Target, a MerR family DNA-binding protein from Nocardioides: MDVQVVREIRALLSLGLTAEETLPFVDCLRAGNDRADVCPASLEAYRQRIAEIDRRVSELTALRGELAGLLREAESYRPAAEASNSEASNPEGDRR

Starting binder, an 88-residue minibinder: GDLIEDLLDAFIEAEEDNDDPGFVNFLKALRDAVRELKASNGPDPEEVTRLMSRKKEEADDFDFDEEDRALVNFLIFVSHPELLEEAN

Here is the predicted structure of the unmutated complex.
């Protein structure tokens, strides 16, 4: 068993693949290949994991944007008492 | 021959110097379990599932770091993929 296979599997797990997501790589080795990542199914598993990460990044980016907007709105609201105090704070998350 | 035993052999050799001797000993115990299942003439799928579930529970008793635990979970899964589906 090549030490590169051991390192390859450790790297997959460190990138957050679940055990089930490793099946295409194991099947590639079962087919007699020297590397787990040379089979089309292995490459598709990479693409699917990347796509899932991209979806999660988009979701988190949207959540961050929503929260930032709520913060800017709250900072822009100026009841009479707060308006007199907020001039000392430079205002504003609602620029650009 | 046997890919799963070959993987276990390779990982045991690669982890020979691991600071946690419990981790290396667990990999050896897992290899012994895999060898026992393959020496059987067609083991009962429920018996295989029970054995691998017990190995998963034993692994949970160790204080493995995240990387070592991910490897143990992987090796248990590739030895018996049905275990993860049944553990729902």
């Amino acid at each position: 068993m090549d030490v590169q296979v051991v390192r390859e599997i450790r790297a997959l797990l460190s990138l957050g693949l679940t055990a089930e997501e490793t099946l295409p790589f194991v099947d590639c080795l079962r087919a007699g290949n020297d590397r787990a990542d040379v089979c089309p199914a292995s490459l598709e598993a990479y693409r699917q994991r990347i796509a899932e990460i991209d979806r999660r990044v988009s979701e988190l980016t949207a959540l961050r944007g929503e929260l930032a907007g709520l913060l800017r709105e709250a900072e822009s609201y100026r009841p009479a008492a707060e308006a007199s105090n907020s001039e000392a704070s430079n205002p504003e998350g609602d620029r650009r | 021959g046997d890919l799963i035993e070959d993987l276990l052999d390779a990982f045991i050799e690669a982890e020979e110097d691991n600071d946690d001797p419990g981790f290396v000993n667990f990999l050896k115990a897992l290899r012994d379990a895999v060898r026992e299942l393959k020496a059987s003439n067609g083991p009962d799928p429920e018996e295989v599932t029970r054995l691998m579930s017990r190995k998963k529970e034993e692994a949970d008793d160790f204080d493995f770091d995240e990387e070592d635990r991910a490897l143990v979970n992987f090796l248990i899964f590739v030895s018996h993929p049905e275990l993860l589906e049944e553990a729902n």

The site is a largely helical surface running from target M1 to R30, with nonpolar side chains such as V6, I9, L13 and V26 flanked by the arginines R10 and R30. The binder meets it with helices 1 and 4. All structures and outcomes here are computed, not measured, so statements about binding are predictions. Each candidate makes replacements in the best binder so far, the incumbent, and is compared with it.

Q: Binder L3, on helix 1, rests against target L29 and R30. On helix 4, N73 grazes target A19 and E82 has no lasting contact. What do L3F, N73D and E82T do together?

A: The predicted effect is neutral, and the starting design stays. F3 touches target M1, V26 and R30, while D73 and T82 remain peripheral. Either each replacement matters little here or their effects cancel.

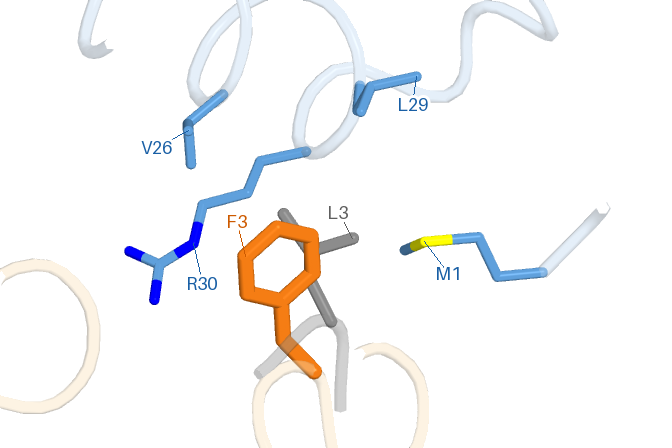
L3F near target M1, V26, L29 and R30, with the old side chain gray, the new one orange and target residues blue. Here and below, any dashes link polar atoms that lie close in one sampled model; some don't hold up in repeat predictions, and the text doesn't count them.

Q: Binder L3 lies against target L29 and R30, and its helix 1 neighbour D6 brushes target M1. How do L3A and D6N fare?

A: The candidate ranks far worse, with no reliable binding arrangement. Alanine removes most of leucine's nonpolar surface, a plausible cause, though the two replacements are not separated here.

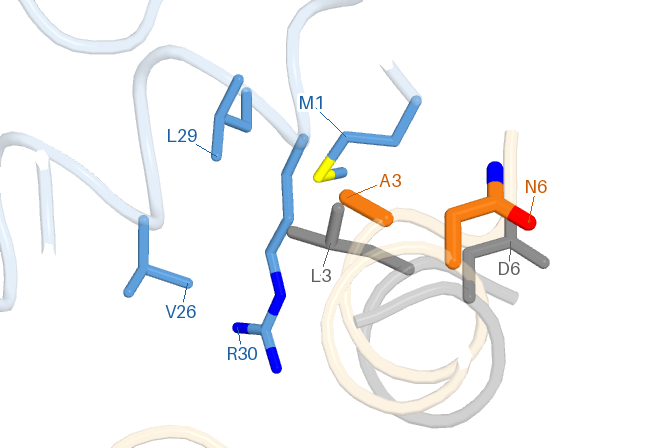
L3A and D6N beside target M1, V26, L29 and R30.

Q: What about L3V, L7G and F23A? Binder L3 meets target L29 and R30, L7 on the same helix meets target M1, and F23 on helix 2 skims target R10.

A: The predicted effect is strongly negative, and the binder cannot be placed with confidence. Every replacement sheds hydrophobic bulk, and glycine tends to destabilize helices, so both interface and fold may suffer.

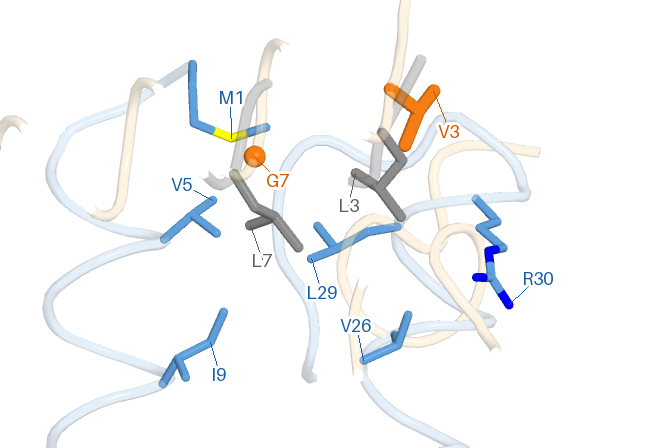
L3V and L7G, laid onto the earlier design's pose, near target M1, V26, L29 and R30.

Q: Toward the end of helix 4, binder P81, E82 and E85 make no consistent contact with the target. What follows from P81H, E82T and E85S?

A: This candidate outperforms the incumbent in silico and takes its place. H81 lies against target L23, T82 hydrogen-bonds to target R30, and S85 stays clear. The gain probably comes from extending the interface, and losing proline may also help the helix, but no single replacement can be credited.

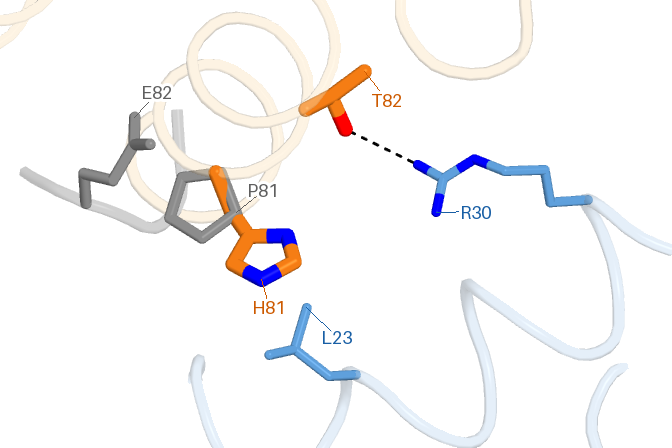
P81H and E82T with target L23 and R30.

Q: On helix 4, binder N73 grazes target A19, V78 touches target V26, and T82 hydrogen-bonds to target R30. How does the incumbent compare with N73S, V78Y and T82E?

A: The candidate is far inferior by the score. Y78 reaches target L23 and V26 and hydrogen-bonds to R30, E82 forms a salt bridge with R30, and S73 remains marginal. Meanwhile binder L3 loses target L29. The bulky tyrosine may shift the fit, though these attractive-looking contacts do not explain so large a drop.

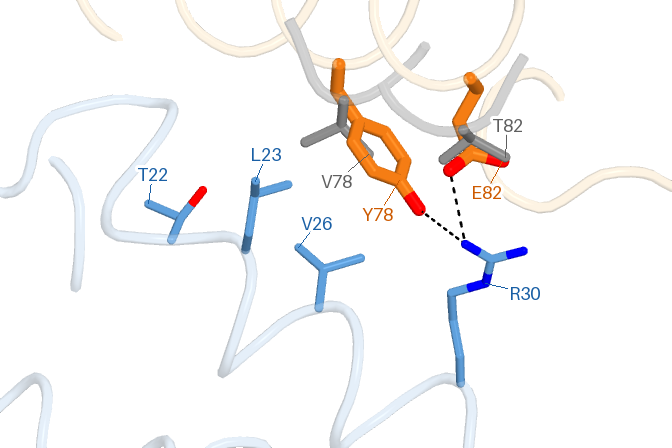
V78Y and T82E among target T22, L23, V26 and R30.

Q: In the incumbent, binder D6 sits against target M1. What does D6N do alone?

A: It is predicted to be neutral and is not kept. N6 holds the same contact, so the charge seems unimportant. This also points to L3A as the likelier culprit in the earlier pair.

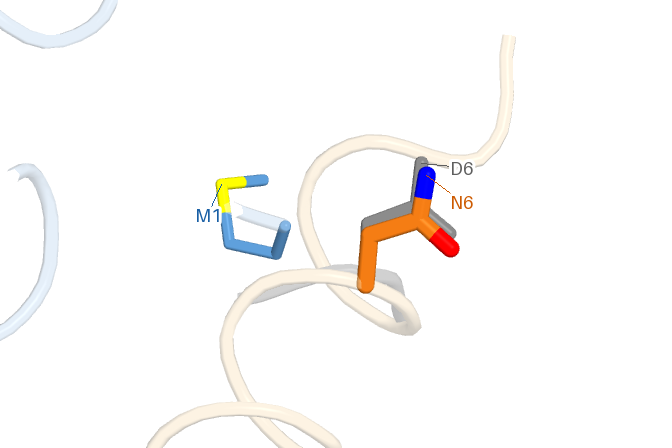
D6N next to target M1.

Q: Binder F11, on helix 1, nestles against target V6 and I9. What happens with F11W?

A: The design ranks far worse. W11 keeps those partners and adds target R10, but binder L3 loses target L29, L7 loses target M1, and E67 loses its backbone hydrogen bond to R10. The larger ring probably fits poorly and pushes helix 1 out of position.

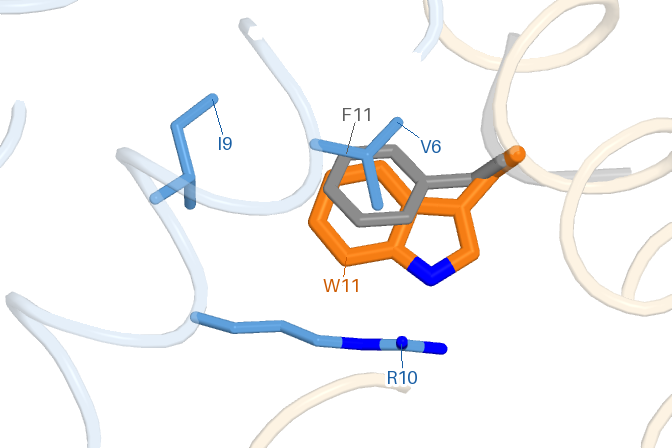
F11W against target V6, I9 and R10.

Q: Binder L3 now touches target V26, L29 and R30, and F11 touches target V6 and I9. F74, on helix 4, spans target I9, L13, T22 and V26. What comes of L3Y, F11Y and F74I?

A: The combination is predicted to be highly deleterious, leaving no trustworthy model of the complex. The tyrosines bring hydroxyls to mostly nonpolar surfaces, and isoleucine lacks the breadth of a phenyl ring. Any of these could be responsible.

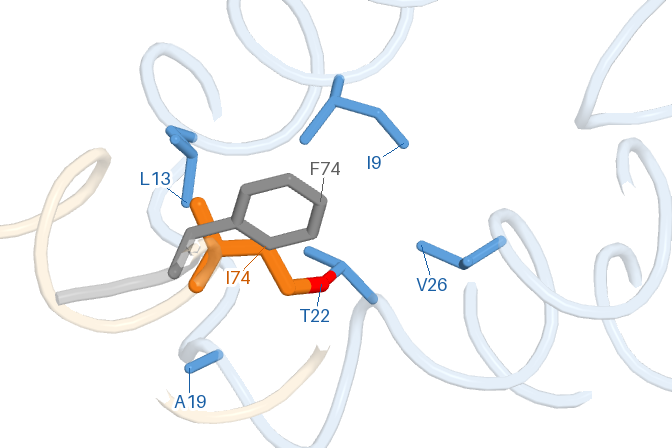
F74I facing target I9, L13, A19, T22 and V26.

Q: Binder D6 contacts target M1, F11 contacts target V6 and I9, and F23 just reaches target R10. How do D6V, F11M and F23Y rank?

A: They rank far worse. M11 retains only target V6, and the new residues at 6 and 23 make no stable contact. Binder L7 and A10 also let go of target M1, and L3 of target L29. Flexible methionine may seat helix 1 less well than phenylalanine, although its partners could contribute.

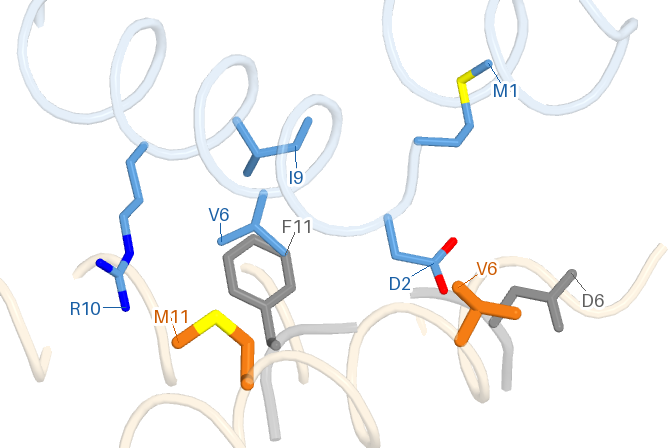
F11M and D6V near target M1, V6, I9 and R10.

Q: With binder L3 against target V26, L29 and R30, what does L3F do by itself?

A: It is superior by the score and becomes the incumbent. F3 keeps leucine's partners and adds target M1, while binder A14 gains target V6. The ring seems to fill this recess more completely. The first candidate carried L3F without a gain, but with other replacements, in a different background and without the L29 contact.

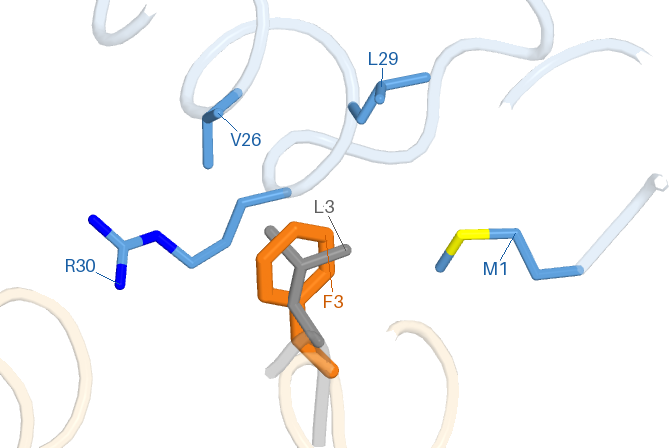
L3F amid target M1, V26, L29 and R30.

Q: On helix 4, binder L71 touches target R10 and L13, and F77 touches target A19, E20 and L23. What is the effect of L71D with F77V?

A: The predicted effect is positive, and both are carried forward. D71 gives up L13 but forms a salt bridge with R10, and the smaller V77 keeps the ring's partners. Binder H81 gains a hydrogen bond to target D27, while E67 and D68 lose their bonds to R10 and T82 loses its bond to R30. An acid may suit R10 better than leucine, or valine may let the helix settle. The pair cannot distinguish these explanations.

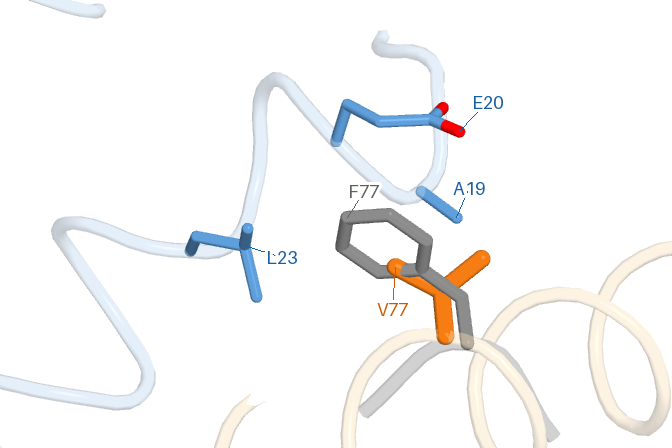
F77V beside target A19, E20 and L23.

Q: Binder D6 still leans on target M1. How does D6N fare in this new incumbent?

A: It ranks about the same and is set aside. Asparagine, close to aspartate in size and shape, again preserves the contact.

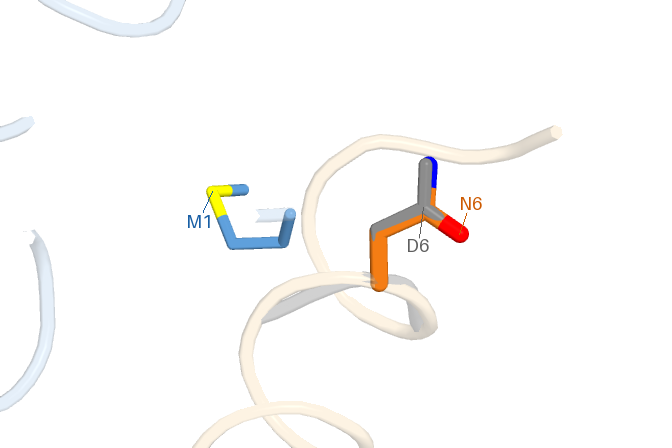
D6N alongside target M1.

Q: Binder L7 also meets target M1. What does L7F bring?

A: It underperforms in silico. F7 still touches only M1, while binder F74 gains target A19 and D71 loses its close side-chain packing with target R10. The ring wins no new partner and may nudge the interface out of register.

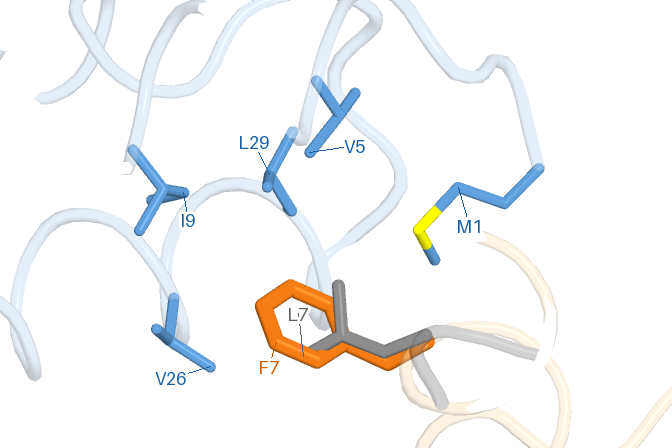
L7F near target M1, V5, I9, V26 and L29.

Q: Along helix 1, binder F3 touches target M1, V26, L29 and R30, A10 touches M1, and E15 forms a salt bridge with target R10. What about F3K, A10F and E15V?

A: The predicted effect is severely negative, and no dependable pose emerges. The candidate puts a charge in a nonpolar recess, adds bulk beside M1 and removes an ion pair, so there are several possible causes.

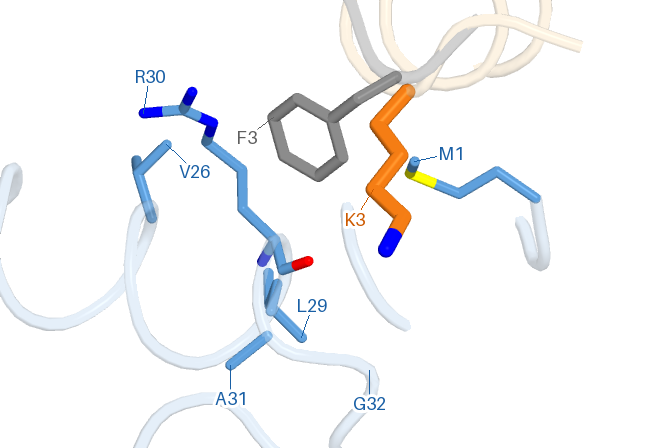
F3K, laid onto the earlier design's pose, near target M1, V26, L29 and R30.

Q: Binder E15 pairs with target R10, whereas V24 on helix 2 and N41 in a loop have no regular target partner. What do E15S, V24A and N41G change?

A: They are predicted to be neutral, so the incumbent stands. None of the new residues holds a contact, and binder A14 loses target V6. The E15 salt bridge appears dispensable, perhaps because binder D71 also serves R10.

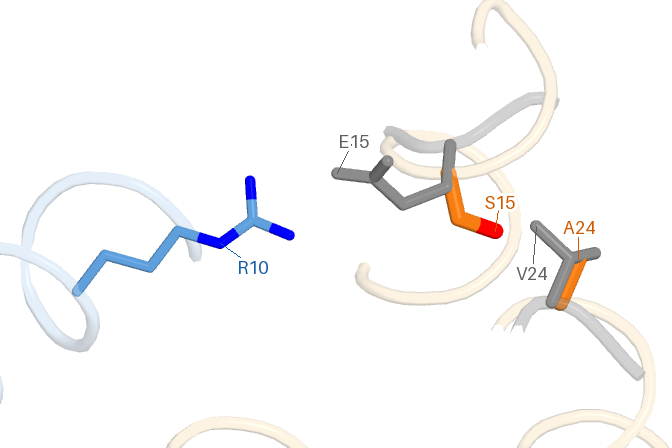
E15S and V24A, shown with target R10.

Q: Binder N73 lies at the fringe of the site, brushing target A19. How does N73D do alone?

A: It ties with the incumbent by the score and is not adopted. D73 makes the same faint contact, and binder A14 again loses target V6. A charge this peripheral probably has little to act on.

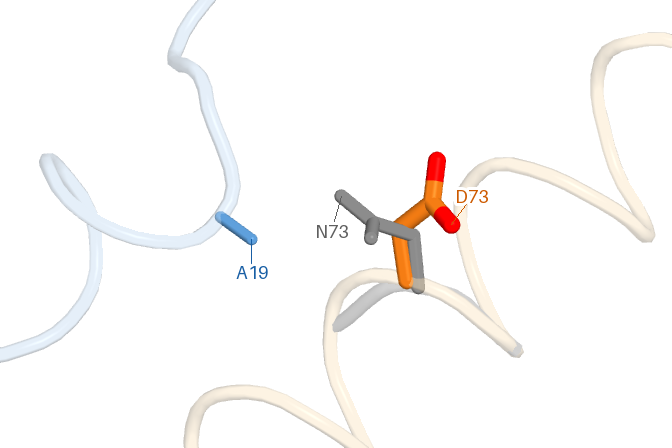
N73D near target A19.

Q: Binder D6 touches target M1, and binder D20 sits in a loop without a firm target contact. What follows from D6N and D20A?

A: The ranking is essentially unchanged, and neither is kept. N6 stays against M1 and A20 remains unengaged, suggesting that these charges contribute little.

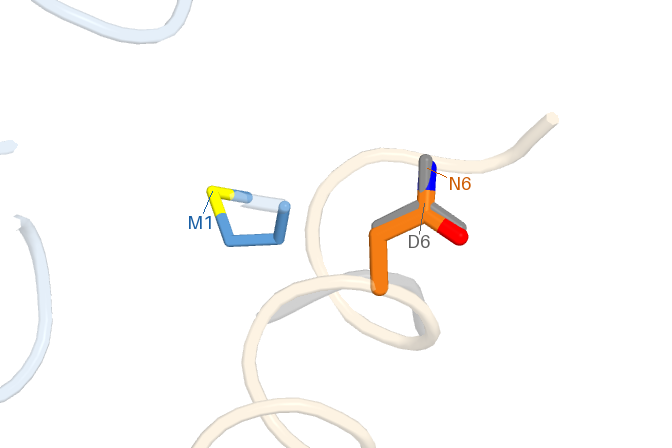
D6N with target M1.

Q: Binder F3 sits among target M1, V26, L29 and R30. What does F3K do on its own?

A: It is predicted to be strongly deleterious. K3 touches M1 and R30 and hydrogen-bonds to the backbone of L29, but loses the nonpolar contact with V26 and L29. That bond evidently cannot repay the lost ring, and nearby R30 may repel the lysine. F3K could thus account for much of the earlier triple's drop.

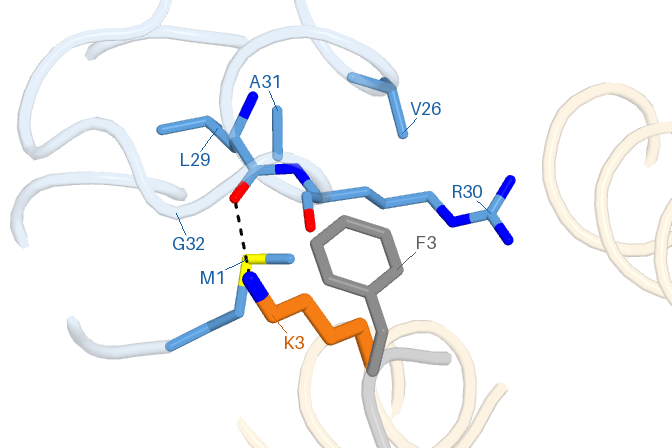
F3K near target M1, V26, L29 and R30.

Q: Binder F11 meets target V6 and I9, D71 pairs with target R10, and F74 covers target I9, L13, T22 and V26. How do F11N, D71I and F74W fare?

A: The candidate ranks worse. N11 hydrogen-bonds to the backbone of target V5 and V6 but loses I9. I71 touches V6 and R10 without a salt bridge, and W74 trades L13 for A19 and hydrogen-bonds to T22. Binder E15 and D20 gain salt bridges to target R7, yet F3 loses M1, V26 and L29. The binder seems to shift, acquiring polar bonds at the expense of its hydrophobic anchor.

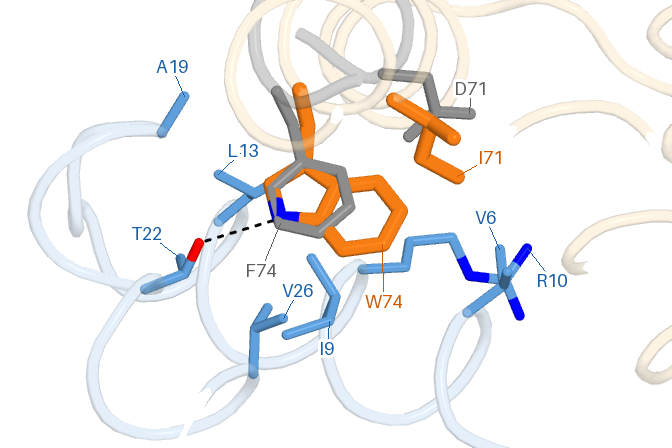
F74W and D71I among target V6, I9, R10, L13, A19, T22 and V26.

The best design overall carries L3F, L71D, F77V, P81H, E82T and E85S. It ranks far better than the start, and its predicted interface is confident.

Final binder: GDFIEDLLDAFIEAEEDNDDPGFVNFLKALRDAVRELKASNGPDPEEVTRLMSRKKEEADDFDFDEEDRADVNFLIVVSHHTLLSEAN

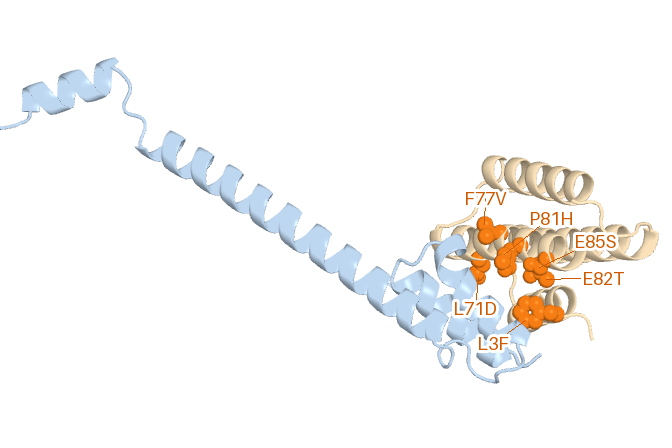
The final complex, with the target pale blue, the binder pale orange and side chains that differ from the start as orange spheres.

For this target, the predictions favor well-fitted hydrophobic anchors. Binder position 3 does best with phenylalanine among target M1, V26, L29 and R30. Position 11 prefers phenylalanine against target V6 and I9, and position 7 prefers leucine beside target M1. F74 covers target I9, L13, T22 and V26 and is worth keeping, although it is only ever replaced in combinations.

Along helix 4, the favored set is aspartate at 71 for target R10, valine at 77 near target A19, E20 and L23, valine at 78 against target V26, and histidine at 81 reaching target L23 and D27. The support for these comes from groups of replacements. Binder positions 6, 15 and 73 tolerate the modest polar swaps N6, S15 and D73.

The predictions argue against lysine at position 3, probably against small residues there too, and against extra bulk at 7 or 11. New hydrogen bonds and salt bridges do not appear to make up for unseating the nonpolar contacts of helix 1.